Researcher: How does a binder grip a site that mixes charge with grease? On this target, the CRISPR-associated endoribonuclease Cas2 from Actinomycetota, a helix sets glutamates among valines, beside a strand with backbone groups to pair. The binder is a nanobody, numbered sequentially along its chain rather than by an antibody scheme.

Target: MDLLVAYDVATRDREGERRLAEVAAVCERYGVRVQYSVFECRLTATAAESLVVELEATILPSDDSVLIYRFPGDLRTSRQALGRRRGSGPAGPWIV

Starting nanobody: QVQLVESGGGLVQAGGSLRLSCAASGRDSSVNDVGWFRQAQGKEREFVATIRLSDGGAYYTNSVKGRFTISRDDATNTVYLQMNSLKPEDTAIYYCAARVLDGLIIYIGARGYAYWGQGTQVTVSS

A model of the two together, with the target as the first chain:
């Protein structure tokens, strides 16, 4: 299951900075950072279920936004990259 | 379709305990987790706790960790929220909710939950 996770965490105080770090840490366990607040994930169904509930427990919905887009196939066939690339190197599978 | 019915709300003194029940009827194989939201007067619904149906993993918002425990009885298709060490700030309407993962966009927050109960009032007096 290929997912794109995009988040926007309000960092107006110490608690917001803590939540931003926690959201990023959750996403890093499941995927590869491709922009500052955007991760690409290739997950089993079980791992995707875990990601969703972990993010639910981490965010404050009055302040934070998380969007998860699900791709029916390999998200790389739906992606066009322009300019400087970000991430851990060449695109490829990794397992969570 | 899933129908959710909460019970167990009431008035309790600070420091006390209450157990909420959420009885589920009907079926939806796309349900990922069943949990609880709460809404205090004048505030938005906020996440409290959820239990993942596939493995029973429990997840909590920070303000209730160590005080609340979510559990599931598969035989009765019921989810429980054990609330201990209750505080006046826990006063709210508590809603049972079920998340489905069947769309192209997976929402985090209340918007991500497809099924909702009617709510049960919990009032914690000081």
């Amino acid at each position: 299951m290929d997912l794109l996770v995009a988040y926007d965490v309000a960092t107006r105080d110490r608690e917001g900075e803590r939540r931003l770090a926690e959201v990023a840490a959750v996403c890093e366990r499941y995927g590869v950072r491709v922009q500052y607040s955007v991760f690409e994930c290739r997950l089993t169904a079980t791992a995707a279920e875990s990601l969703v509930v972990e993010l639910e427990a981490t965010i404050l919905p009055s302040d934070d936004s998380v969007l998860i887009y699900r791709f029916p196939g390999d998200l790389r066939t739906s992606r066009q990259a322009l300019g400087r690339r970000r991430g851990s190197g060449p695109a490829g599978p990794w397992i969570v | 379709q899933v129908q959710l019915v909460e019970s167990g709300g009431g008035l309790v003194q600070a420091g006390g305990s209450l157990r909420l029940s959420c009885a589920a009827s009907g079926r939806d194989s796309s349900v990922n987790d069943v949990g609880w939201f709460r809404q205090a007067q004048g505030k938005e619904r906020e996440f409290v706790a959820t239990i993942r149906l596939s493995d029973g993993g429990a997840y909590y918002t920070n303000s209730v960790k160590g005080r609340f425990t979510i559990s599931r009885d598969d035989a009765t298709n019921t989810v429980y929220l054990q609330m201990n060490s209750l505080k006046p700030e826990d006063t709210a309407i508590y809603y049972c909710a079920a998340r489905v993962l069947d769309g192209l966009i997976i929402y985090i927050g209340a918007r991500g939950y497809a099924y909702w109960g009617q709510g049960t009032q919990v009032t914690v007096s000081s």

Modeller: All structures and outcomes here are computed predictions, and none is an assay measurement. The starting nanobody lays CDR3 along the target's strand at Ile68 and Arg70, while all its CDRs and framework Phe47 meet the helix from Glu49 to Ala57. Each mutant is compared with the parent sequence, the best design so far.

Researcher: What happens with nanobody Asn32 to Asp, Leu101 to Phe and Gly109 to Pro together?

Modeller: The mutant comes out far behind in the prediction, with no reliable placement. Asn32 and Leu101 lie against the target's Glu49, and Gly109 hydrogen-bonds through its backbone to the target's Glu56. Aspartate could repel Glu49, phenylalanine could crowd the site, and proline lacks a backbone NH, but their effects cannot be separated.

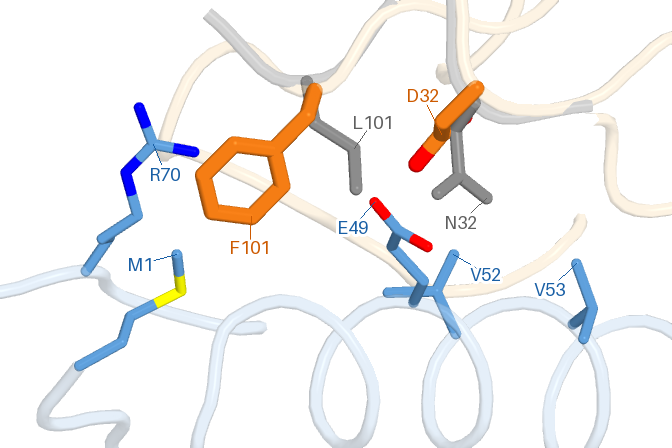
Leu101 to Phe and Asn32 to Asp overlaid on the parent's pose near target Glu49, Val52 and Arg70, with old side chains gray, new ones orange and target residues blue. Dashes in these pictures mark polar contacts in a single prediction; the text goes by what most predictions agree on, which may be fewer bonds.

Researcher: And Ile105 to Trp, in CDR3?

Modeller: It falls behind in the prediction. Ile105 rests against the target's Tyr69, whereas the tryptophan mutant has no dependable pose. The large ring may be hard to fit beside the strand.

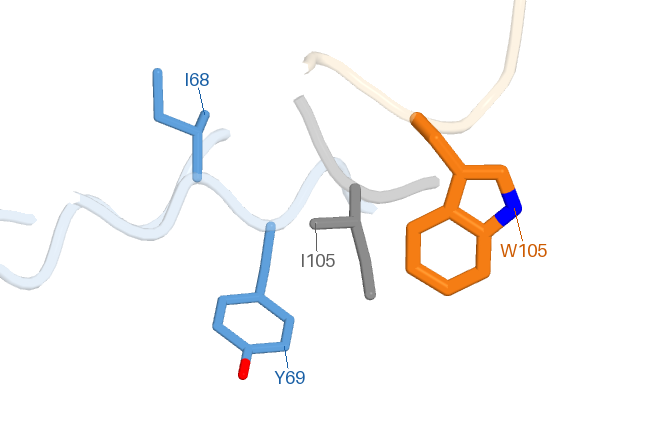
Ile105 to Trp beside target Ile68 and Tyr69.

Researcher: What about Ile105 to Val, Tyr107 to Arg and Ala110 to Pro?

Modeller: This mutant comes out ahead in the prediction and becomes the parent sequence. Val105 keeps the contact with the target's Tyr69. Positions 107 and 110, previously without a consistent partner, now meet the target's Leu67 and Pro61. Nanobody Gly103 and Ile108 gain backbone hydrogen bonds to the target's Arg70 and Val66, and framework Glu44 reaches its Ser62. Longer strand pairing plausibly helps, though no single substitution can take the credit.

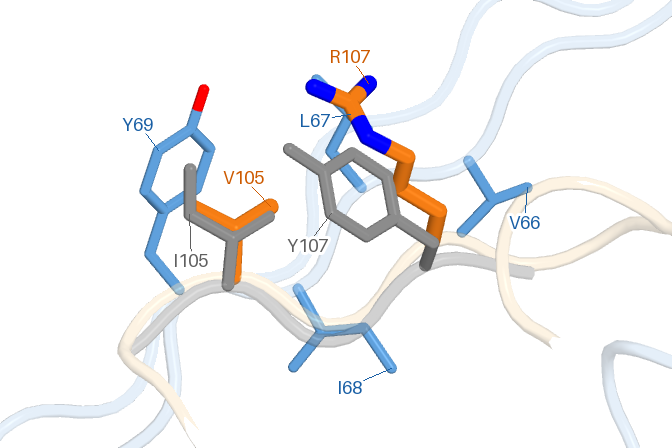
Ile105 to Val and Tyr107 to Arg along target Val66 to Tyr69.

Researcher: Does Val31 to Ile in CDR1 matter?

Modeller: The prediction puts it about level, so the parent stays. Neither side chain holds a lasting contact with the target. Nanobody Leu101 recovers a backbone hydrogen bond to the target's Arg70, with no evident benefit.

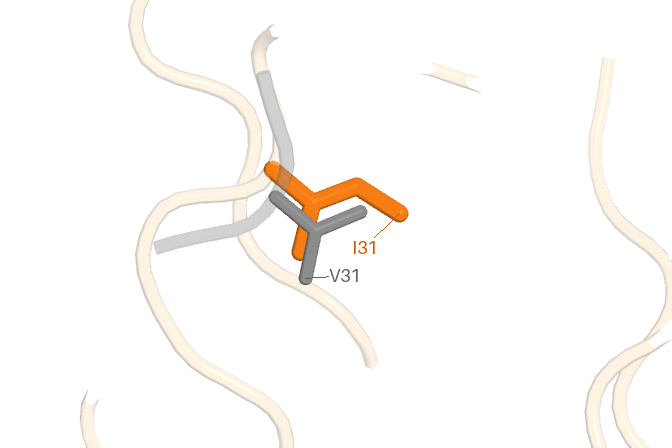
Val31 to Ile, with no target residue near enough to draw.

Researcher: How about Arg52 to Pro, Gly103 to Arg and Leu104 to Lys?

Modeller: Together they land far behind in the prediction, with no trustworthy pose. In the parent, Arg52 of CDR2 touches the target's Glu49 and Ser50, while the backbones of Gly103 and Leu104 bond to its Arg70. Proline might distort CDR2, or the new positive charges might repel Arg70.

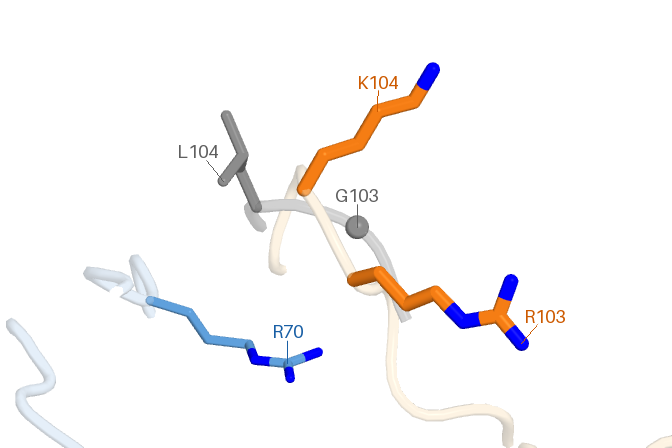
Gly103 to Arg and Leu104 to Lys overlaid on the parent's pose near target Arg70.

Researcher: What does Ile106 to Leu do?

Modeller: It comes out far behind in the prediction. Ile106 nestles against the target's Val52, Ile68 and Arg70 and pairs backbones with Ile68, but the mutant cannot be placed with confidence. Leucine is the same size, so shape probably matters: isoleucine branches nearer the backbone, which suits an extended strand.

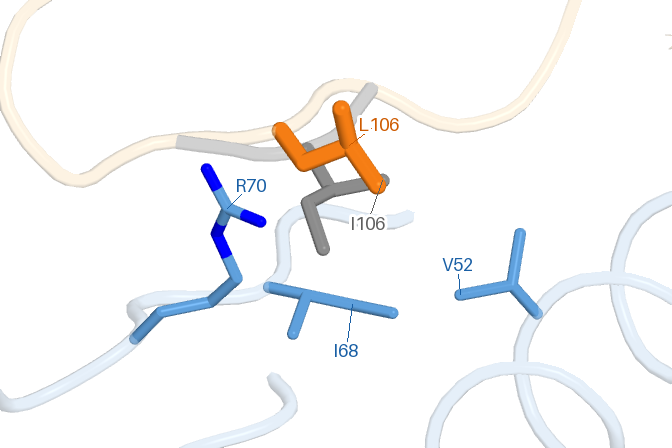
Ile106 to Leu among target Val52, Ile68 and Arg70.

Researcher: And Gly103 to Gln alone?

Modeller: That is roughly a tie in the prediction, and the parent is kept. Glycine's backbone bond to the target's Arg70 gives way to a glancing contact. Nanobody Leu101 bonds to Arg70 instead and meets the target's Glu49, while Ile106 loses touch with its Val52. These shifts may cancel out.

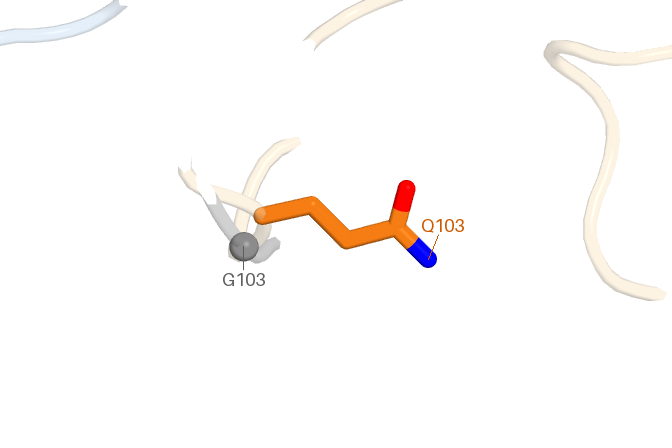
Gly103 to Gln, with no target residue within drawing range.

Researcher: What comes of Leu101 to Arg?

Modeller: The prediction leaves it far behind, without a credible pose. Leu101 only grazes the target's Glu49 and Arg70 in this parent, so lost contacts explain little. A long, charged side chain may fit poorly near the target's Val52 and Arg70, despite the nearby glutamate.

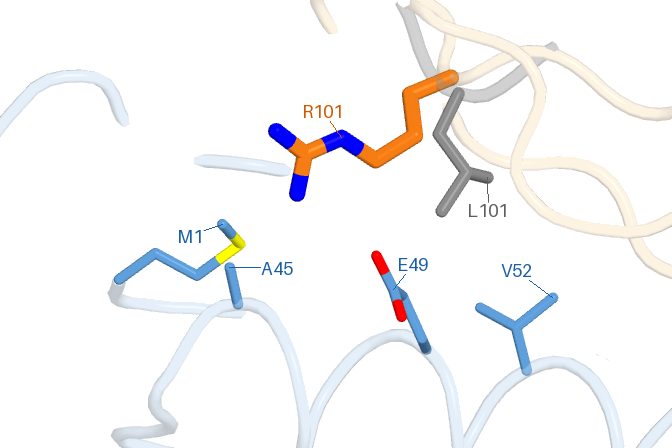
Leu101 to Arg near target Met1, Ala45, Glu49 and Val52.

Researcher: How does Arg99 to Met fare in CDR3?

Modeller: It ends up far behind in the prediction, and its placement is uncertain. Arg99 lies against the target's Val52 and forms a salt bridge with Glu56. Methionine offers a similar greasy stalk without the charge, which suggests that the salt bridge is important.

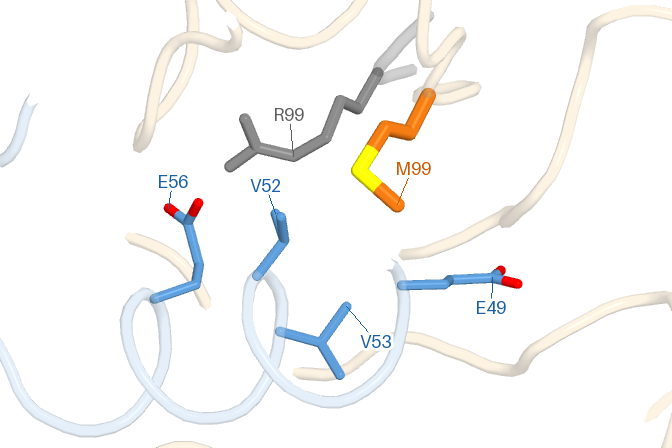
Arg99 to Met near target Val52, Val53 and Glu56.

Researcher: What about Ile108 to Ser?

Modeller: This mutant comes out far behind in the prediction, with no settled pose. Ile108 sits between the target's helix and strand, touching Val52, Leu55, Glu56, Ile59, Val66 and Ile68. Small, polar serine would presumably leave that largely hydrophobic pocket unfilled.

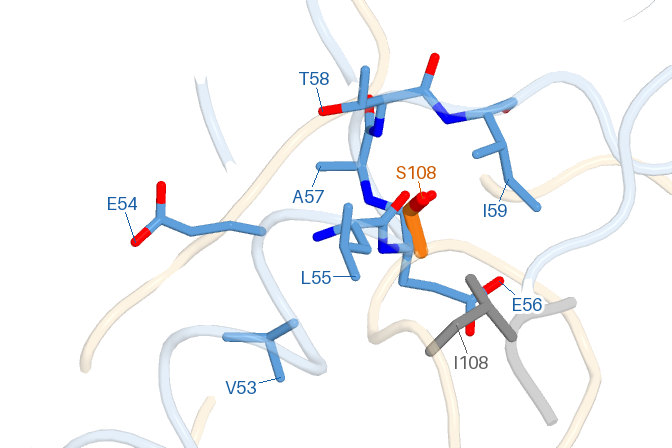
Ile108 to Ser overlaid on the parent's pose beside target Val53 to Ile59.

Researcher: And the nanobody's Arg52 to Leu?

Modeller: Leucine moves ahead in the prediction and is carried forward. Arginine touches the target's Glu49 and hydrogen-bonds to Ser50; leucine gives up Ser50, keeps Glu49 and reaches Val53. Nanobody Leu101 also regains its backbone bond to the target's Arg70. Covering the helix's nonpolar surface seems worth more here than the hydrogen bond to Ser50.

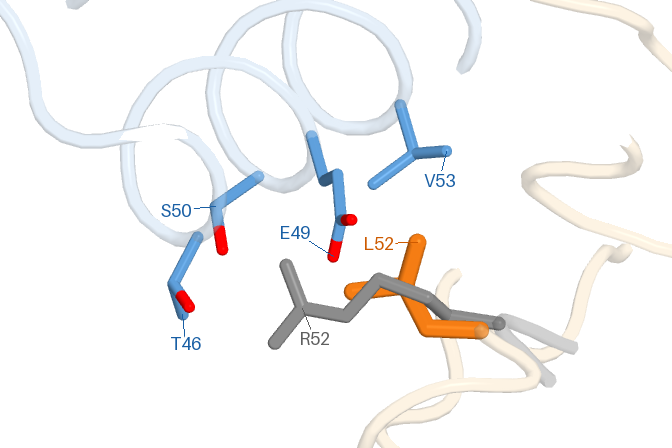
Arg52 to Leu facing target Glu49, Ser50 and Val53.

Researcher: What if Asp102 to Glu, Arg107 to Gly and Ile108 to Leu are combined?

Modeller: The combination falls far behind in the prediction and yields no reliable complex. Asp102 only brushes the target's Arg70, and Arg107 its Val66 and Leu67, whereas Ile108 fills the pocket. Leucine could fit less well there, or glycine could loosen the strand, but neither substitution is isolated.

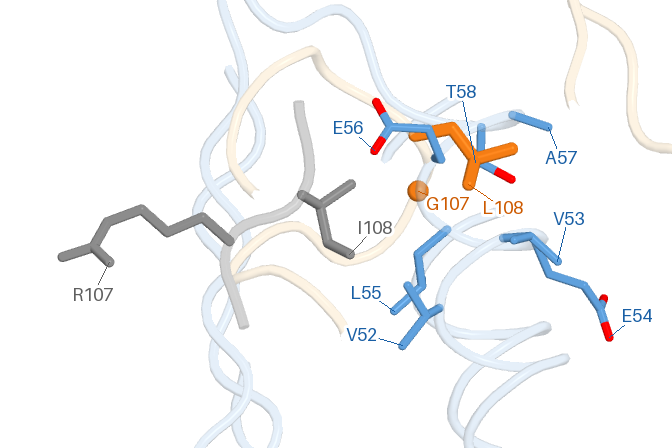
Arg107 to Gly and Ile108 to Leu overlaid on the parent's pose beside target Val52 to Thr58.

Researcher: And Ser54 to Tyr, Tyr59 to Leu and Tyr113 to Asn?

Modeller: They come out far behind in the prediction, with the pose in doubt. In the parent, Ser54 hydrogen-bonds to the target's Glu49, Tyr59 covers its Val53 and Glu54, and Tyr113 meets its Glu56. Several helix contacts are disturbed at once, so the cause is unresolved.

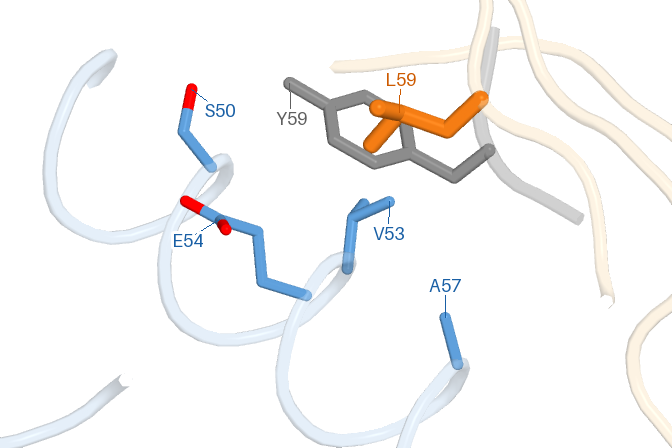
Tyr59 to Leu near target Ser50, Val53, Glu54 and Ala57.

Researcher: What does Ile106 to Leu do now that the parent carries Leu52?

Modeller: It again trails in the prediction, though by less. Leucine touches the target's Ile68 but loses Val52, Arg70 and the backbone pairing. Nanobody Leu101 gains contact with the target's Glu49, yet it and Ile108 lose their backbone bonds to the strand, and Pro110 leaves the target's Pro61. Isoleucine appears to keep the whole loop seated.

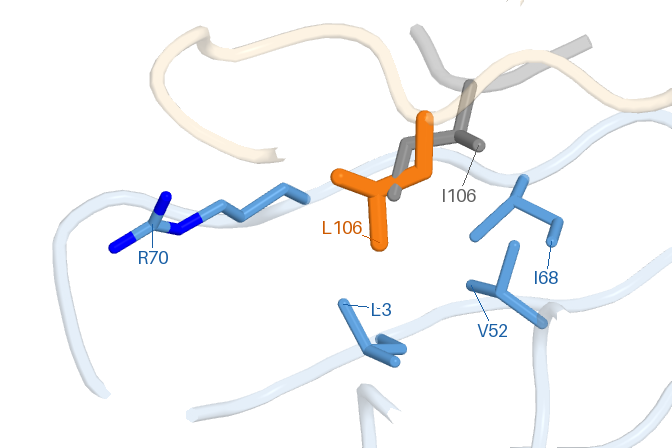
Ile106 to Leu near target Leu3, Val52, Ile68 and Arg70.

Researcher: How does the nanobody's Leu52 to Gly compare?

Modeller: Glycine comes out behind in the prediction. It loses the target's Val53 and scarcely reaches Glu49. Nanobody Ser54 and Asp55 gain backbone hydrogen bonds to Glu49, and Asp55 meets the target's Thr46, but these apparently cannot replace leucine's packing.

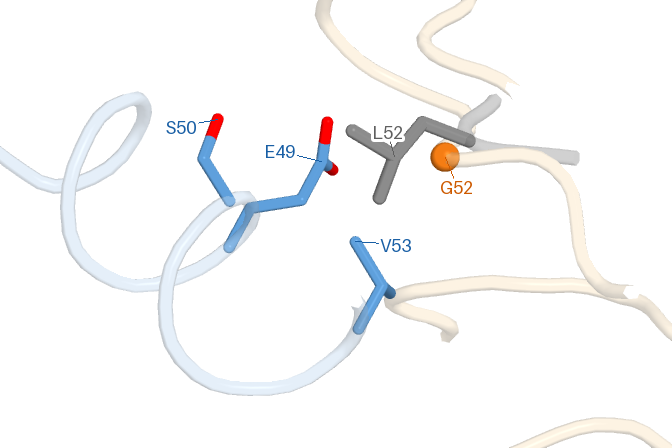
Leu52 to Gly opposite target Glu49, Ser50 and Val53.

Researcher: And Leu101 to Tyr?

Modeller: The prediction places it behind the parent. Tyrosine leans on the target's Val52, but leucine's backbone hydrogen bond to Arg70 is gone. The ring may push the backbone out of position.

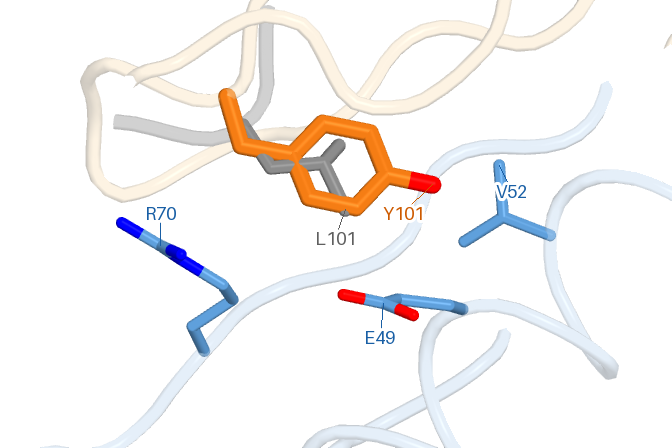
Leu101 to Tyr near target Glu49, Val52 and Arg70.

Researcher: What about Tyr113 to Leu, toward the end of CDR3?

Modeller: It comes out ahead in the prediction and becomes the parent sequence. Tyrosine presses against the target's Glu56, which leucine only skims. Framework Phe37 now meets Glu56, and nanobody Leu101 and Arg107 settle against the target's Val52 and Leu67. The smaller side chain may let its neighbors approach more closely.

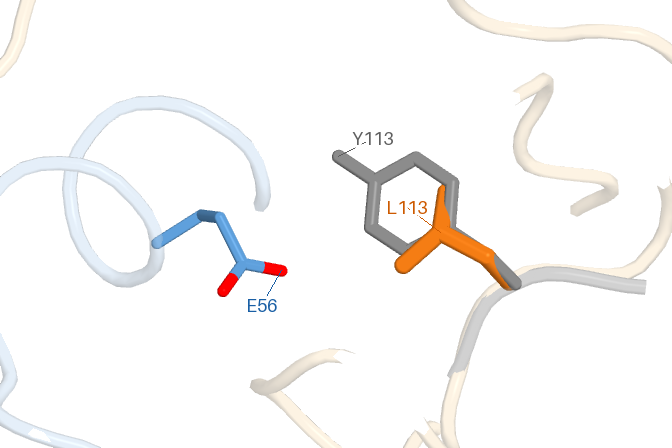
Tyr113 to Leu beside target Glu56.

Researcher: And the nanobody's Leu52 to Ser?

Modeller: Serine drops behind in the prediction. It hydrogen-bonds to the target's Glu49, and nanobody Tyr59 gains a bond to the target's Ser50, but position 52 no longer covers Val53. As with arginine and glycine, polar contacts seem a poor trade for that cover.

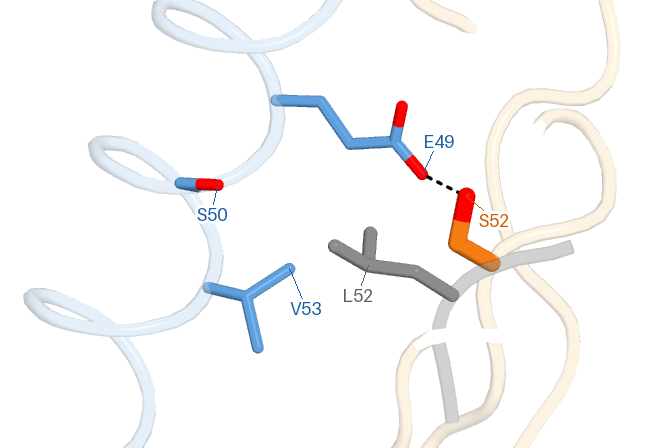
Leu52 to Ser near target Glu49, Ser50 and Val53.

Researcher: Which design is best overall?

Modeller: The one carrying Arg52 to Leu, Ile105 to Val, Tyr107 to Arg, Ala110 to Pro and Tyr113 to Leu. It comes out far ahead of the start in the prediction, although confidence in its interface is only moderate.

Final nanobody: QVQLVESGGGLVQAGGSLRLSCAASGRDSSVNDVGWFRQAQGKEREFVATILLSDGGAYYTNSVKGRFTISRDDATNTVYLQMNSLKPEDTAIYYCAARVLDGLVIRIGPRGLAYWGQGTQVTVSS

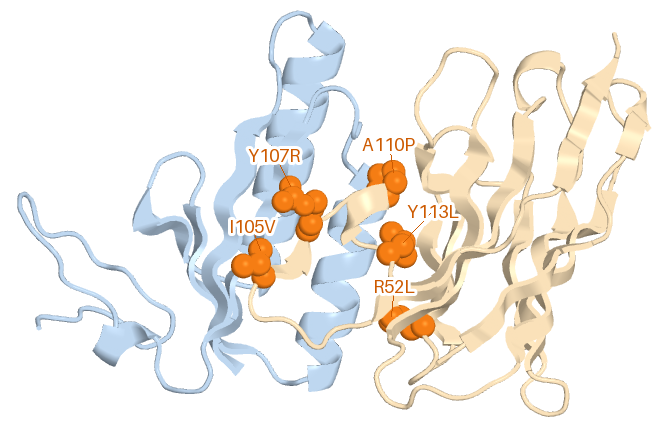
The whole final complex, with the target pale blue, the nanobody pale orange and side chains that differ from the start as orange spheres.

Researcher: So what does this target want from a binder?

Modeller: The predictions favor a CDR3 that pairs its backbone with the target's strand from Val66 to Arg70, with Ile106 and Ile108 reaching into the hydrophobic surface between strand and helix. Val105, Arg107 and Pro110 are favored as a set. On the helix, they favor a positive Arg99 against the target's Glu56, a nonpolar Leu52 over its Val53, and leucine rather than tyrosine at nanobody position 113. Nanobody positions 31 and 103 tolerate isoleucine and glutamine, respectively.

The predictions disfavor tryptophan at nanobody position 105, arginine or tyrosine in place of Leu101, and glycine or serine in place of Leu52. Above all, they argue against removing the charge at 99, making 108 small and polar, or changing the branching at 106, even to leucine.